Student: The target is an RsbT co-antagonist protein RsbRD N-terminal domain-containing protein from Nitrospirota, possibly just one domain of it: MNLRGLLEEKKSSIVKKWVQAVFANYPADSSNFFQKQQDRFLNPVGHTISEGIRDIFNELVQNSEPEKFFPILNDIIKIKAVQDFTPSKAISFLFLLKNVIREEVGGEIRKLNLTDELTEFEAQIDQLILLSFDIYMKCRERIYELKTDDVRRMASRLLKRANIVCDVQEEESSPGEESVLTQK

The starting design is a 68-residue minibinder: SSEEEEERAARKFRKLVRYYDDDDDDDDFDFSSVTENEIKYFYNMAFQEGNERIYFRVLILLEEARNQ

Modelled complex:
């Protein structure tokens, strides 16, 4: 039995514990709601995080290329960036997987002499943590761009409706200077 | 009535999309008028559409509603 076979066998237990650990970082009322409400319409955030976590585990067990992980991580980390988690807290959910694996199957891993395989598997998780940091920073940049753009749109609409700015601009245009300005 | 609520949410979502489409004209969007149920509908629509700016805006609305 290799490590990926053992992890596949224990998938339900590992993923359940991992999801629980991830939501334990939220206040108790939110944590309980995110874990128990399975309807995507009633709990879109919890559903996205829970399904993304399951998908990450599946791709890790399949030893998938990094490109398979990017969309999944992107969906999870967008949520955490909007929730104003610090970078370390936003990406920490991947560290929790290392702990859960050791707690759930550490004994079996030692009995089956799979410790070297676990080290390699955890190195994969480390690479996902680094990728998640890059994604987090891009998400924060996009959030700031959105907020800046919203301010620009609001200011532009207010100026357009006021008309007073246009009148002030016309009054400051002297007749002598108007010939120079009208060439543009 | 559930179908009517979905239709109203869908129409508001299209208005939100037009708000960010640019051009301009006099399009406006009243963010204060959006109910929590409508925001949840927006989330599911935006999640499938792939327009990242709309998706981030909807996530912000959803987080603001949760903190009320």
């Amino acid at each position: 039995m290799n490590l990926r076979g053992l992890l596949e066998e224990k998938k339900s237990s590992i993923v359940k514990k991992w999801v629980q650990a991830v939501f334990a970082n939220y206040p108790a009322d939110s944590s309980n709601f995110f874990q128990k409400q399975q309807d995507r319409f009633l709990n879109p955030v919890g559903h996205t995080i829970s399904e993304g976590i399951r998908d990450i585990f599946n791709e890790l067990v399949q030893n998938s290329e990094p490109e398979k992980f990017f969309p999944i991580l992107n969906d999870i980390i967008k949520i955490k960036a909007v929730q104003d988690f610090t970078p370390s807290k936003a990406i920490s959910f991947l560290f929790l997987l290392k702990n859960v694996i050791r707690e759930e199957v550490g004994g079996e891993i030692r009995k089956l002499n799979l410790t070297d395989e676990l080290t390699e598997f955890e190195a994969q998780i480390d690479q996902l943590i680094l990728l998640s940091f890059d994604i987090y920073m891009k998400c924060r940049e996009r959030i700031y761009e959105l907020k800046t753009d919203d301010v620009r749109r609001m200011a532009s609409r207010l100026l357009k409706r006021a008309n007073i700015v246009c009148d002030v601009q016309e009054e400051e245009s002297s007749p002598g200077e108007e010939s120079v300005l009208t060439q543009k | 009535s559930s179908e009517e609520e979905e239709e109203r949410a869908a129409r508001k979502f299209r208005k939100l999309v037009r708000y960010y489409d640019d051009d301009d004209d006099d399009d406006d969007f009243d963010f204060s008028s959006v109910t929590e149920n409508e925001i949840k509908y927006f989330y599911n629509m935006a999640f499938q559409e792939g327009n990242e700016r709309i998706y981030f805006r909807v996530l912000i609305l959803l987080e603001e509603a949760r903190n009320q």

How does it sit?

Tutor: Its third helix lies against the target's Lys78, Val82 and Leu146. The second meets the target's Phe41 loop and Pro44, and the first reaches the target's Arg153. Structures and outcomes here are all computed, with no laboratory measurement behind them. Each trial is compared with the incumbent, the best design so far.

Student: The first trial changes binder Leu59 to Phe. The leucine rests against the target's Lys78, Ile79 and Val82.

Tutor: By the model, that is less likely to bind, and no reliable pose emerges. The ring may be too bulky for the space.

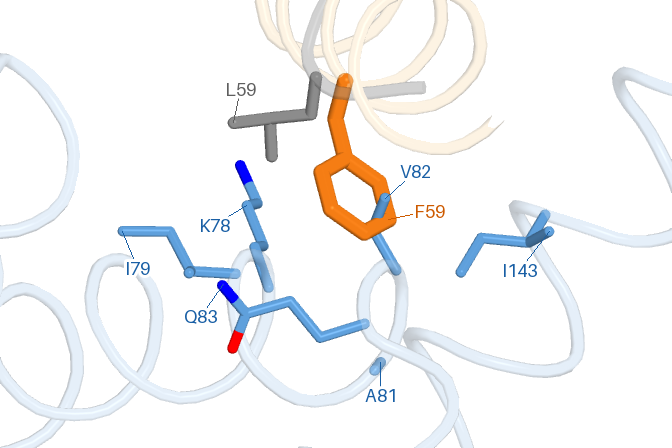
Leu59 to Phe, overlaid on the earlier pose near target Lys78, Ile79 and Val82, with the old side chain gray, the new orange and target residues blue. Here and below, any dashes link polar atoms that lie close in one sampled model; only those that persist from model to model count as bonds in the text.

Student: What about Tyr20 to Arg with Glu52 to Gln? The tyrosine touches the target's Leu146 and hydrogen-bonds to Asp150 and Arg153. The glutamate forms salt bridges with the target's Lys78 and Arg142.

Tutor: Binding is predicted to be less likely, again with no dependable pose. Removing a ring or a complementary charge could each hurt, and this pair cannot separate them.

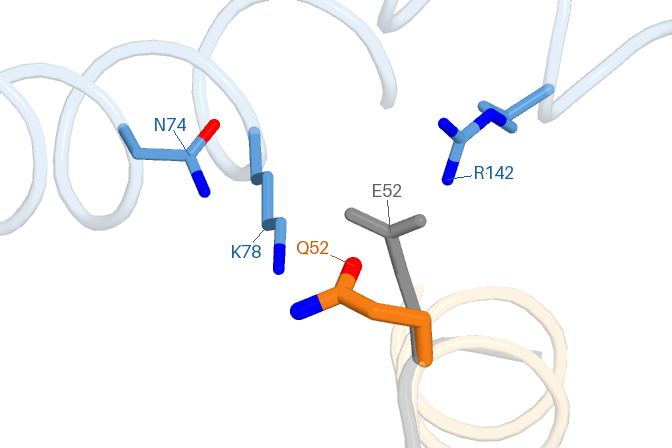
Glu52 to Gln, overlaid on the earlier pose beside target Lys78 and Arg142.

Student: And Gln48 to Tyr, where the glutamine has no lasting target contact?

Tutor: The modelled chance of binding is about the same. The tyrosine only grazes the target's Arg40, probably too little to matter. Binder Tyr20 also loses its hydrogen bond to target Asp150.

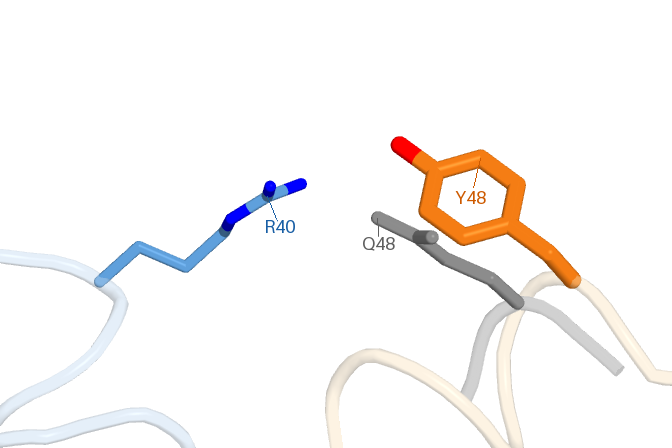
Gln48 to Tyr near target Arg40.

Student: Next come Tyr41 to Phe and Asn44 to Phe. The tyrosine leans on the target's Phe41, while the asparagine just brushes that ring and the target's Arg40.

Tutor: The model finds binding neither more nor less likely, so the starting design remains the incumbent. Binder Phe44 settles against the target's Arg40, Phe41 and Pro44, but binder position 41 loses its contact. A gain and a loss may cancel.

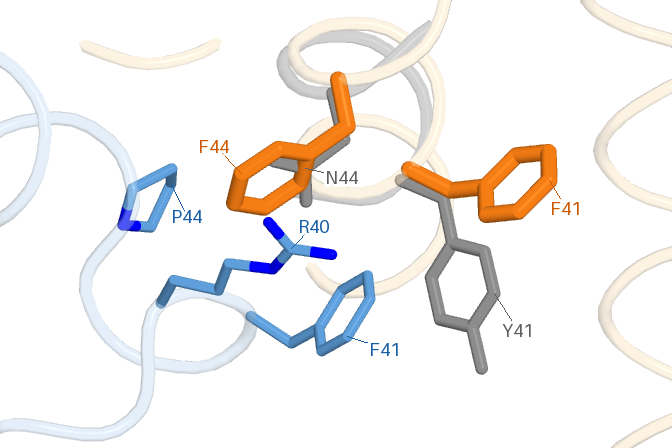
Asn44 to Phe and Tyr41 to Phe by target Arg40, Phe41 and Pro44.

Student: What happens with Tyr43 to Lys? The tyrosine covers the target's Pro44 and hydrogen-bonds to Thr48.

Tutor: This variant is less likely to bind, by the model, which cannot place it with confidence. A flexible, charged chain is probably a poor substitute for a ring against proline.

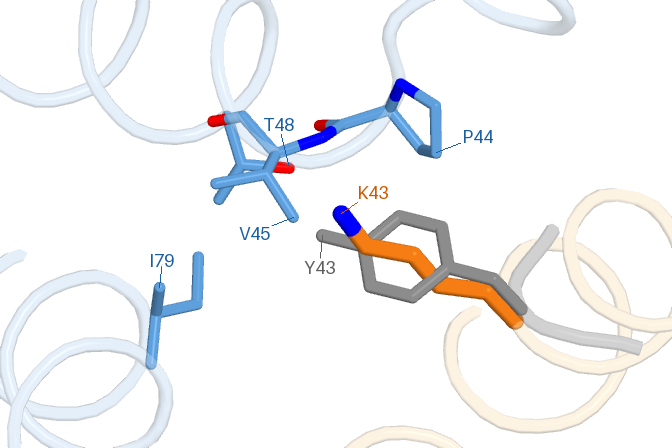
Tyr43 to Lys, overlaid on the earlier pose near target Pro44 and Thr48.

Student: Then take that same Tyr43 to Phe, together with Phe47 to Lys. Binder Phe47 lies against the target's Asp75.

Tutor: The pair is predicted to be more likely to bind and becomes the incumbent. Binder Phe43 stays on the target's Pro44 without the hydrogen bond, and Lys47 lightly touches the target's Thr48 and Asp75. Lysine may suit that acidic neighbor better, though no salt bridge appears and neither replacement can take the credit alone.

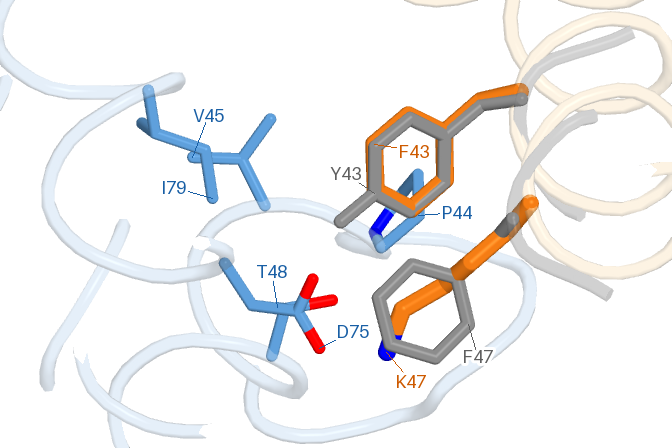
Tyr43 to Phe and Phe47 to Lys near target Pro44, Thr48 and Asp75.

Student: How about Tyr20 to Phe with Arg53 to Lys? Tyr20 contacts the target's Leu146, Asp150 and Arg153. Binder Arg53 touches the target's Leu146 and pairs with Asp149, close to the target's own Arg153.

Tutor: The predicted likelihood of binding falls. Phe20 keeps only a backbone hydrogen bond to target Arg153. Lys53 still touches target Leu146 and remains near that like charge, but loses the salt bridge. Either loss might be responsible, as might salt bridges lost at binder Asp22 and Glu52.

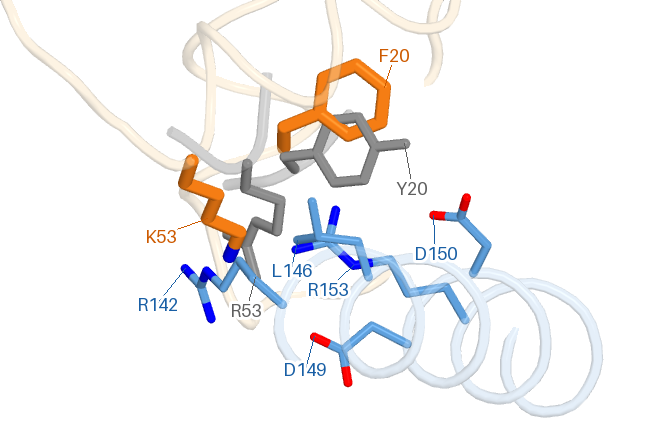
Tyr20 to Phe and Arg53 to Lys by target Leu146, Asp149, Asp150 and Arg153.

Student: What of Leu59 to Ala, at the spot against the target's Lys78, Ile79 and Val82?

Tutor: Alanine makes the design less likely to bind, by the model. Of those neighbors it reaches only Val82, and binder Tyr20 loses contacts too. Since phenylalanine also fared worse, this spot seems to need a medium-sized hydrophobic side chain.

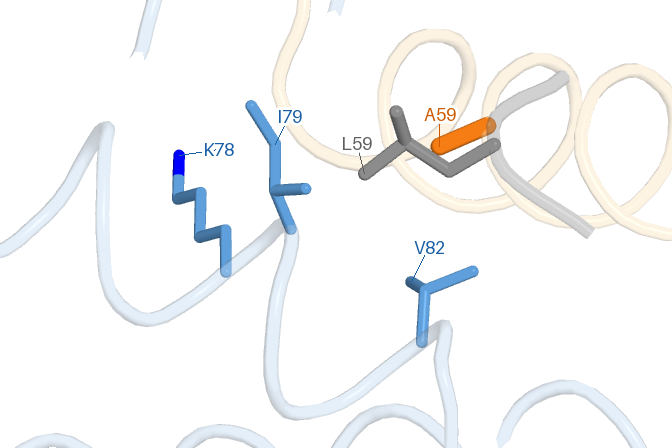
Leu59 to Ala beside target Lys78, Ile79 and Val82.

Student: And Tyr20 to Arg by itself, replacing the ring that meets the target's Leu146, Asp150 and Arg153?

Tutor: The model makes it far less likely to bind and finds no convincing pose. Arginine gives up the aromatic surface and would bring positive charge near the target's Arg153. This replacement could account for the earlier result with Glu52 to Gln, leaving that partner's effect unknown.

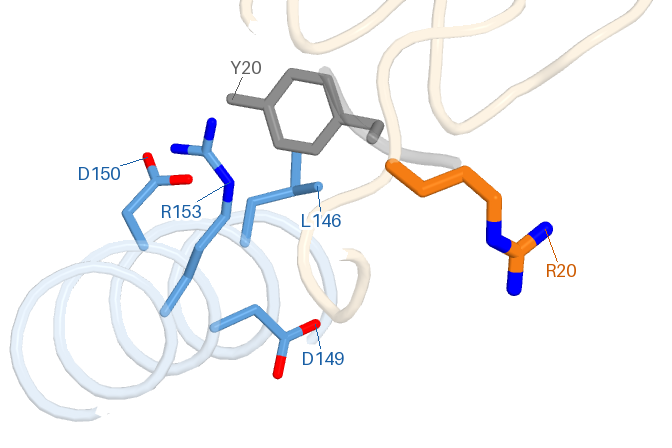
Tyr20 to Arg near target Leu146, Asp150 and Arg153.

Student: Binder Arg57 lies along the target's Leu146. What does Arg57 to Asn do?

Tutor: Binding becomes less likely in the prediction. Asparagine only skims the target's Leu146 and Asp150, and binder Tyr20 loses much of its contact. Arginine's long chain may cover the leucine and help steady the nearby tyrosine.

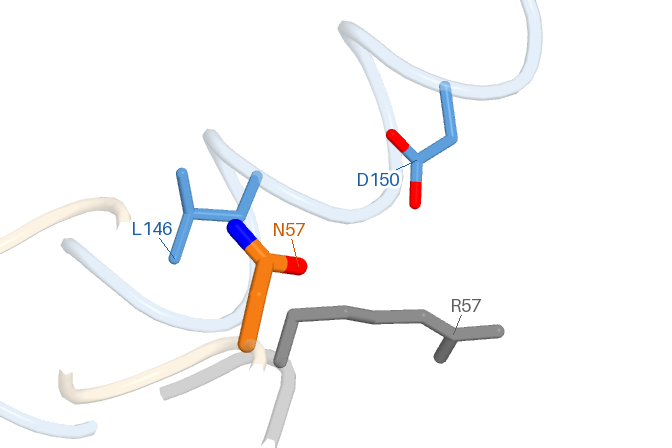
Arg57 to Asn by target Leu146 and Asp150.

Student: Now Asn44 to Phe alone, where the asparagine scarcely reaches the target's Phe41?

Tutor: That is more likely to bind, by the model, and is carried forward. The ring fits against the target's Arg40, Phe41 and Pro44, while binder Lys40 and Tyr41 gain contact with that Phe41, plausibly burying more nonpolar surface. Tyr41 to Phe may have masked this benefit earlier, although the incumbent was different then.

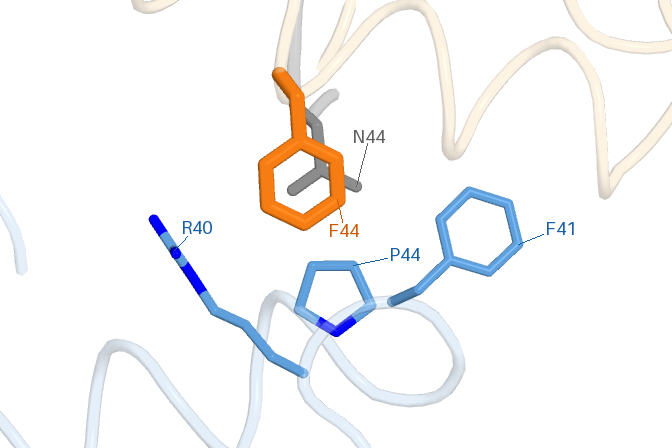
Asn44 to Phe beside target Arg40, Phe41 and Pro44.

Student: What about Lys40 to Arg? The lysine touches the target's Phe41 and Leu42 and hydrogen-bonds to the Leu42 backbone.

Tutor: The model rates it more likely to bind, making it the incumbent. Arginine makes the same contacts, so they don't explain the gain. Its flat guanidinium group might simply fit the loop better.

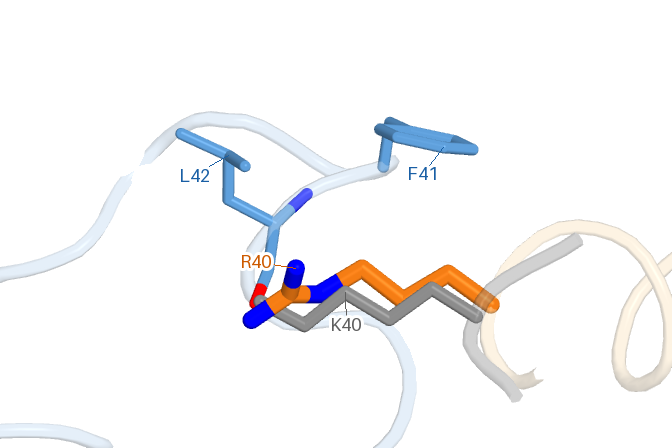
Lys40 to Arg by target Phe41 and Leu42.

Student: And Asp23 to Lys, in the binder's loop, where the aspartate is only just in reach of the target's Arg153?

Tutor: It is about as likely to bind as before, by the model, and is not kept. The lysine makes no persistent contact, suggesting that this position contributes little.

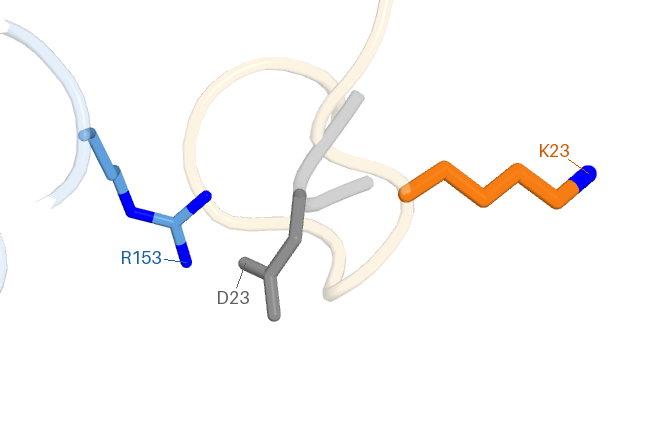
Asp23 to Lys near target Arg153.

Student: Consider Tyr19 to Gln with Tyr20 to Ala. Both tyrosines press on the target's Arg153 and form backbone hydrogen bonds with it, and Tyr20 also meets the target's Leu146 and Asp150.

Tutor: Together they leave predicted binding less likely. Gln19 hardly touches target Arg153, and Ala20 holds no regular contact. Losing the aromatic cover is a plausible cause, though the blame cannot be divided.

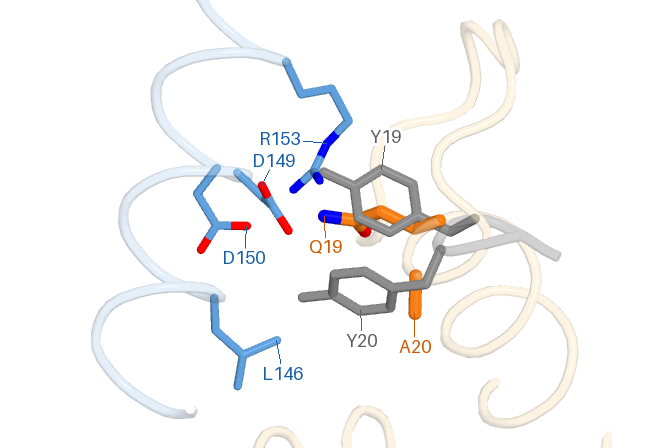
Tyr19 to Gln and Tyr20 to Ala near target Leu146, Asp150 and Arg153.

Student: How do Phe44 to Leu and Arg57 to Lys fare? The phenylalanine contacts the target's Arg40, Phe41 and Pro44, and the arginine its Leu146.

Tutor: By the model, this design is less likely to bind. Leu44 retains only target Phe41, and binder Arg40 loses its hydrogen bond to the target's Leu42 backbone. Lys57 keeps target Leu146 and adds a salt bridge to Asp150. The reduced contact at the loop looks the likelier cause, but it isn't isolated.

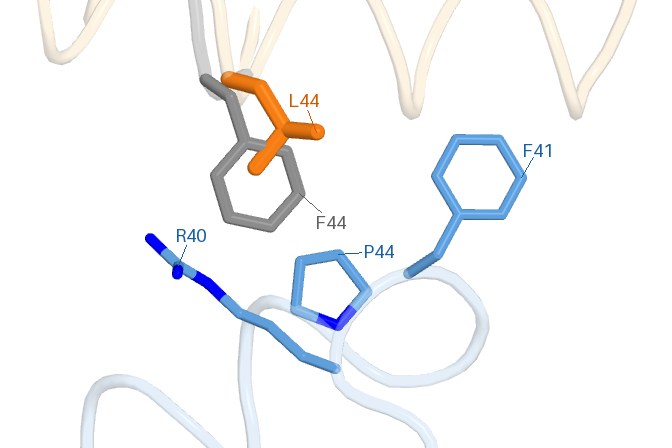
Phe44 to Leu beside target Arg40, Phe41 and Pro44.

Student: And Tyr41 to Trp, at the binder ring resting on the target's Phe41?

Tutor: The predicted chance of binding is essentially unchanged, so the incumbent stays. Tryptophan touches the same residue, and its extra surface apparently adds little.

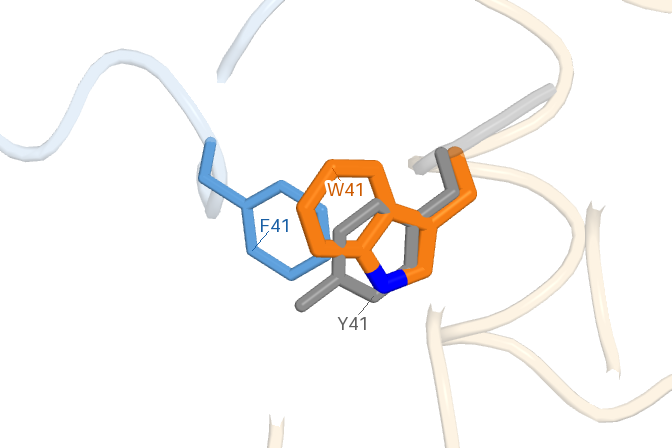
Tyr41 to Trp against target Phe41.

Student: Which design is best overall?

Tutor: The one carrying Lys40 to Arg, Tyr43 to Phe, Asn44 to Phe and Phe47 to Lys, all in the second helix. By the model, it is far more likely to bind than the start, and its interface is predicted with confidence: SSEEEEERAARKFRKLVRYYDDDDDDDDFDFSSVTENEIRYFFFMAKQEGNERIYFRVLILLEEARNQ

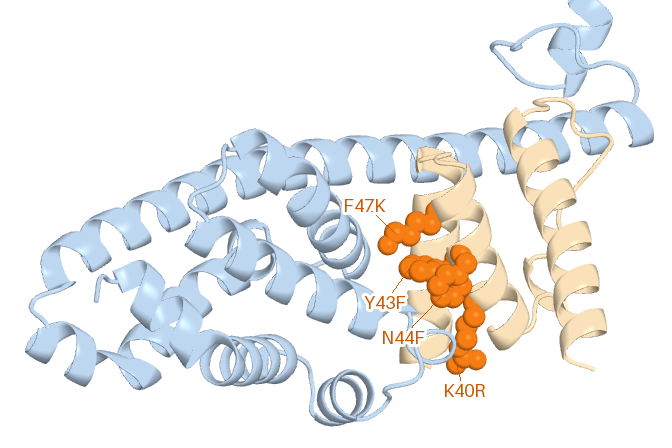
The final complex, with the target pale blue, the binder pale orange and side chains that differ from the start as orange spheres.

Student: So what does this target want from a binder?

Tutor: Around the target's Phe41 loop and Pro44, the predictions favor arginine at binder position 40, tyrosine or tryptophan at 41, and phenylalanine at 43 and 44. Lysine at 47 is favored in combination with Phe43.

Against the target's Lys78, Ile79 and Val82, they favor leucine at binder position 59. Binder Phe56 sits centrally beside it, though it is never varied. At the target's Leu146, Asp150 and Arg153, they favor binder Tyr20, with a long side chain such as arginine at 57. Binder Tyr19 and the salt bridges from Glu52 and Arg53 seem worth keeping, but those positions change only in paired trials.

The predictions argue against alanine or phenylalanine at binder position 59, lysine at 43, asparagine at 57 and, above all, arginine at 20.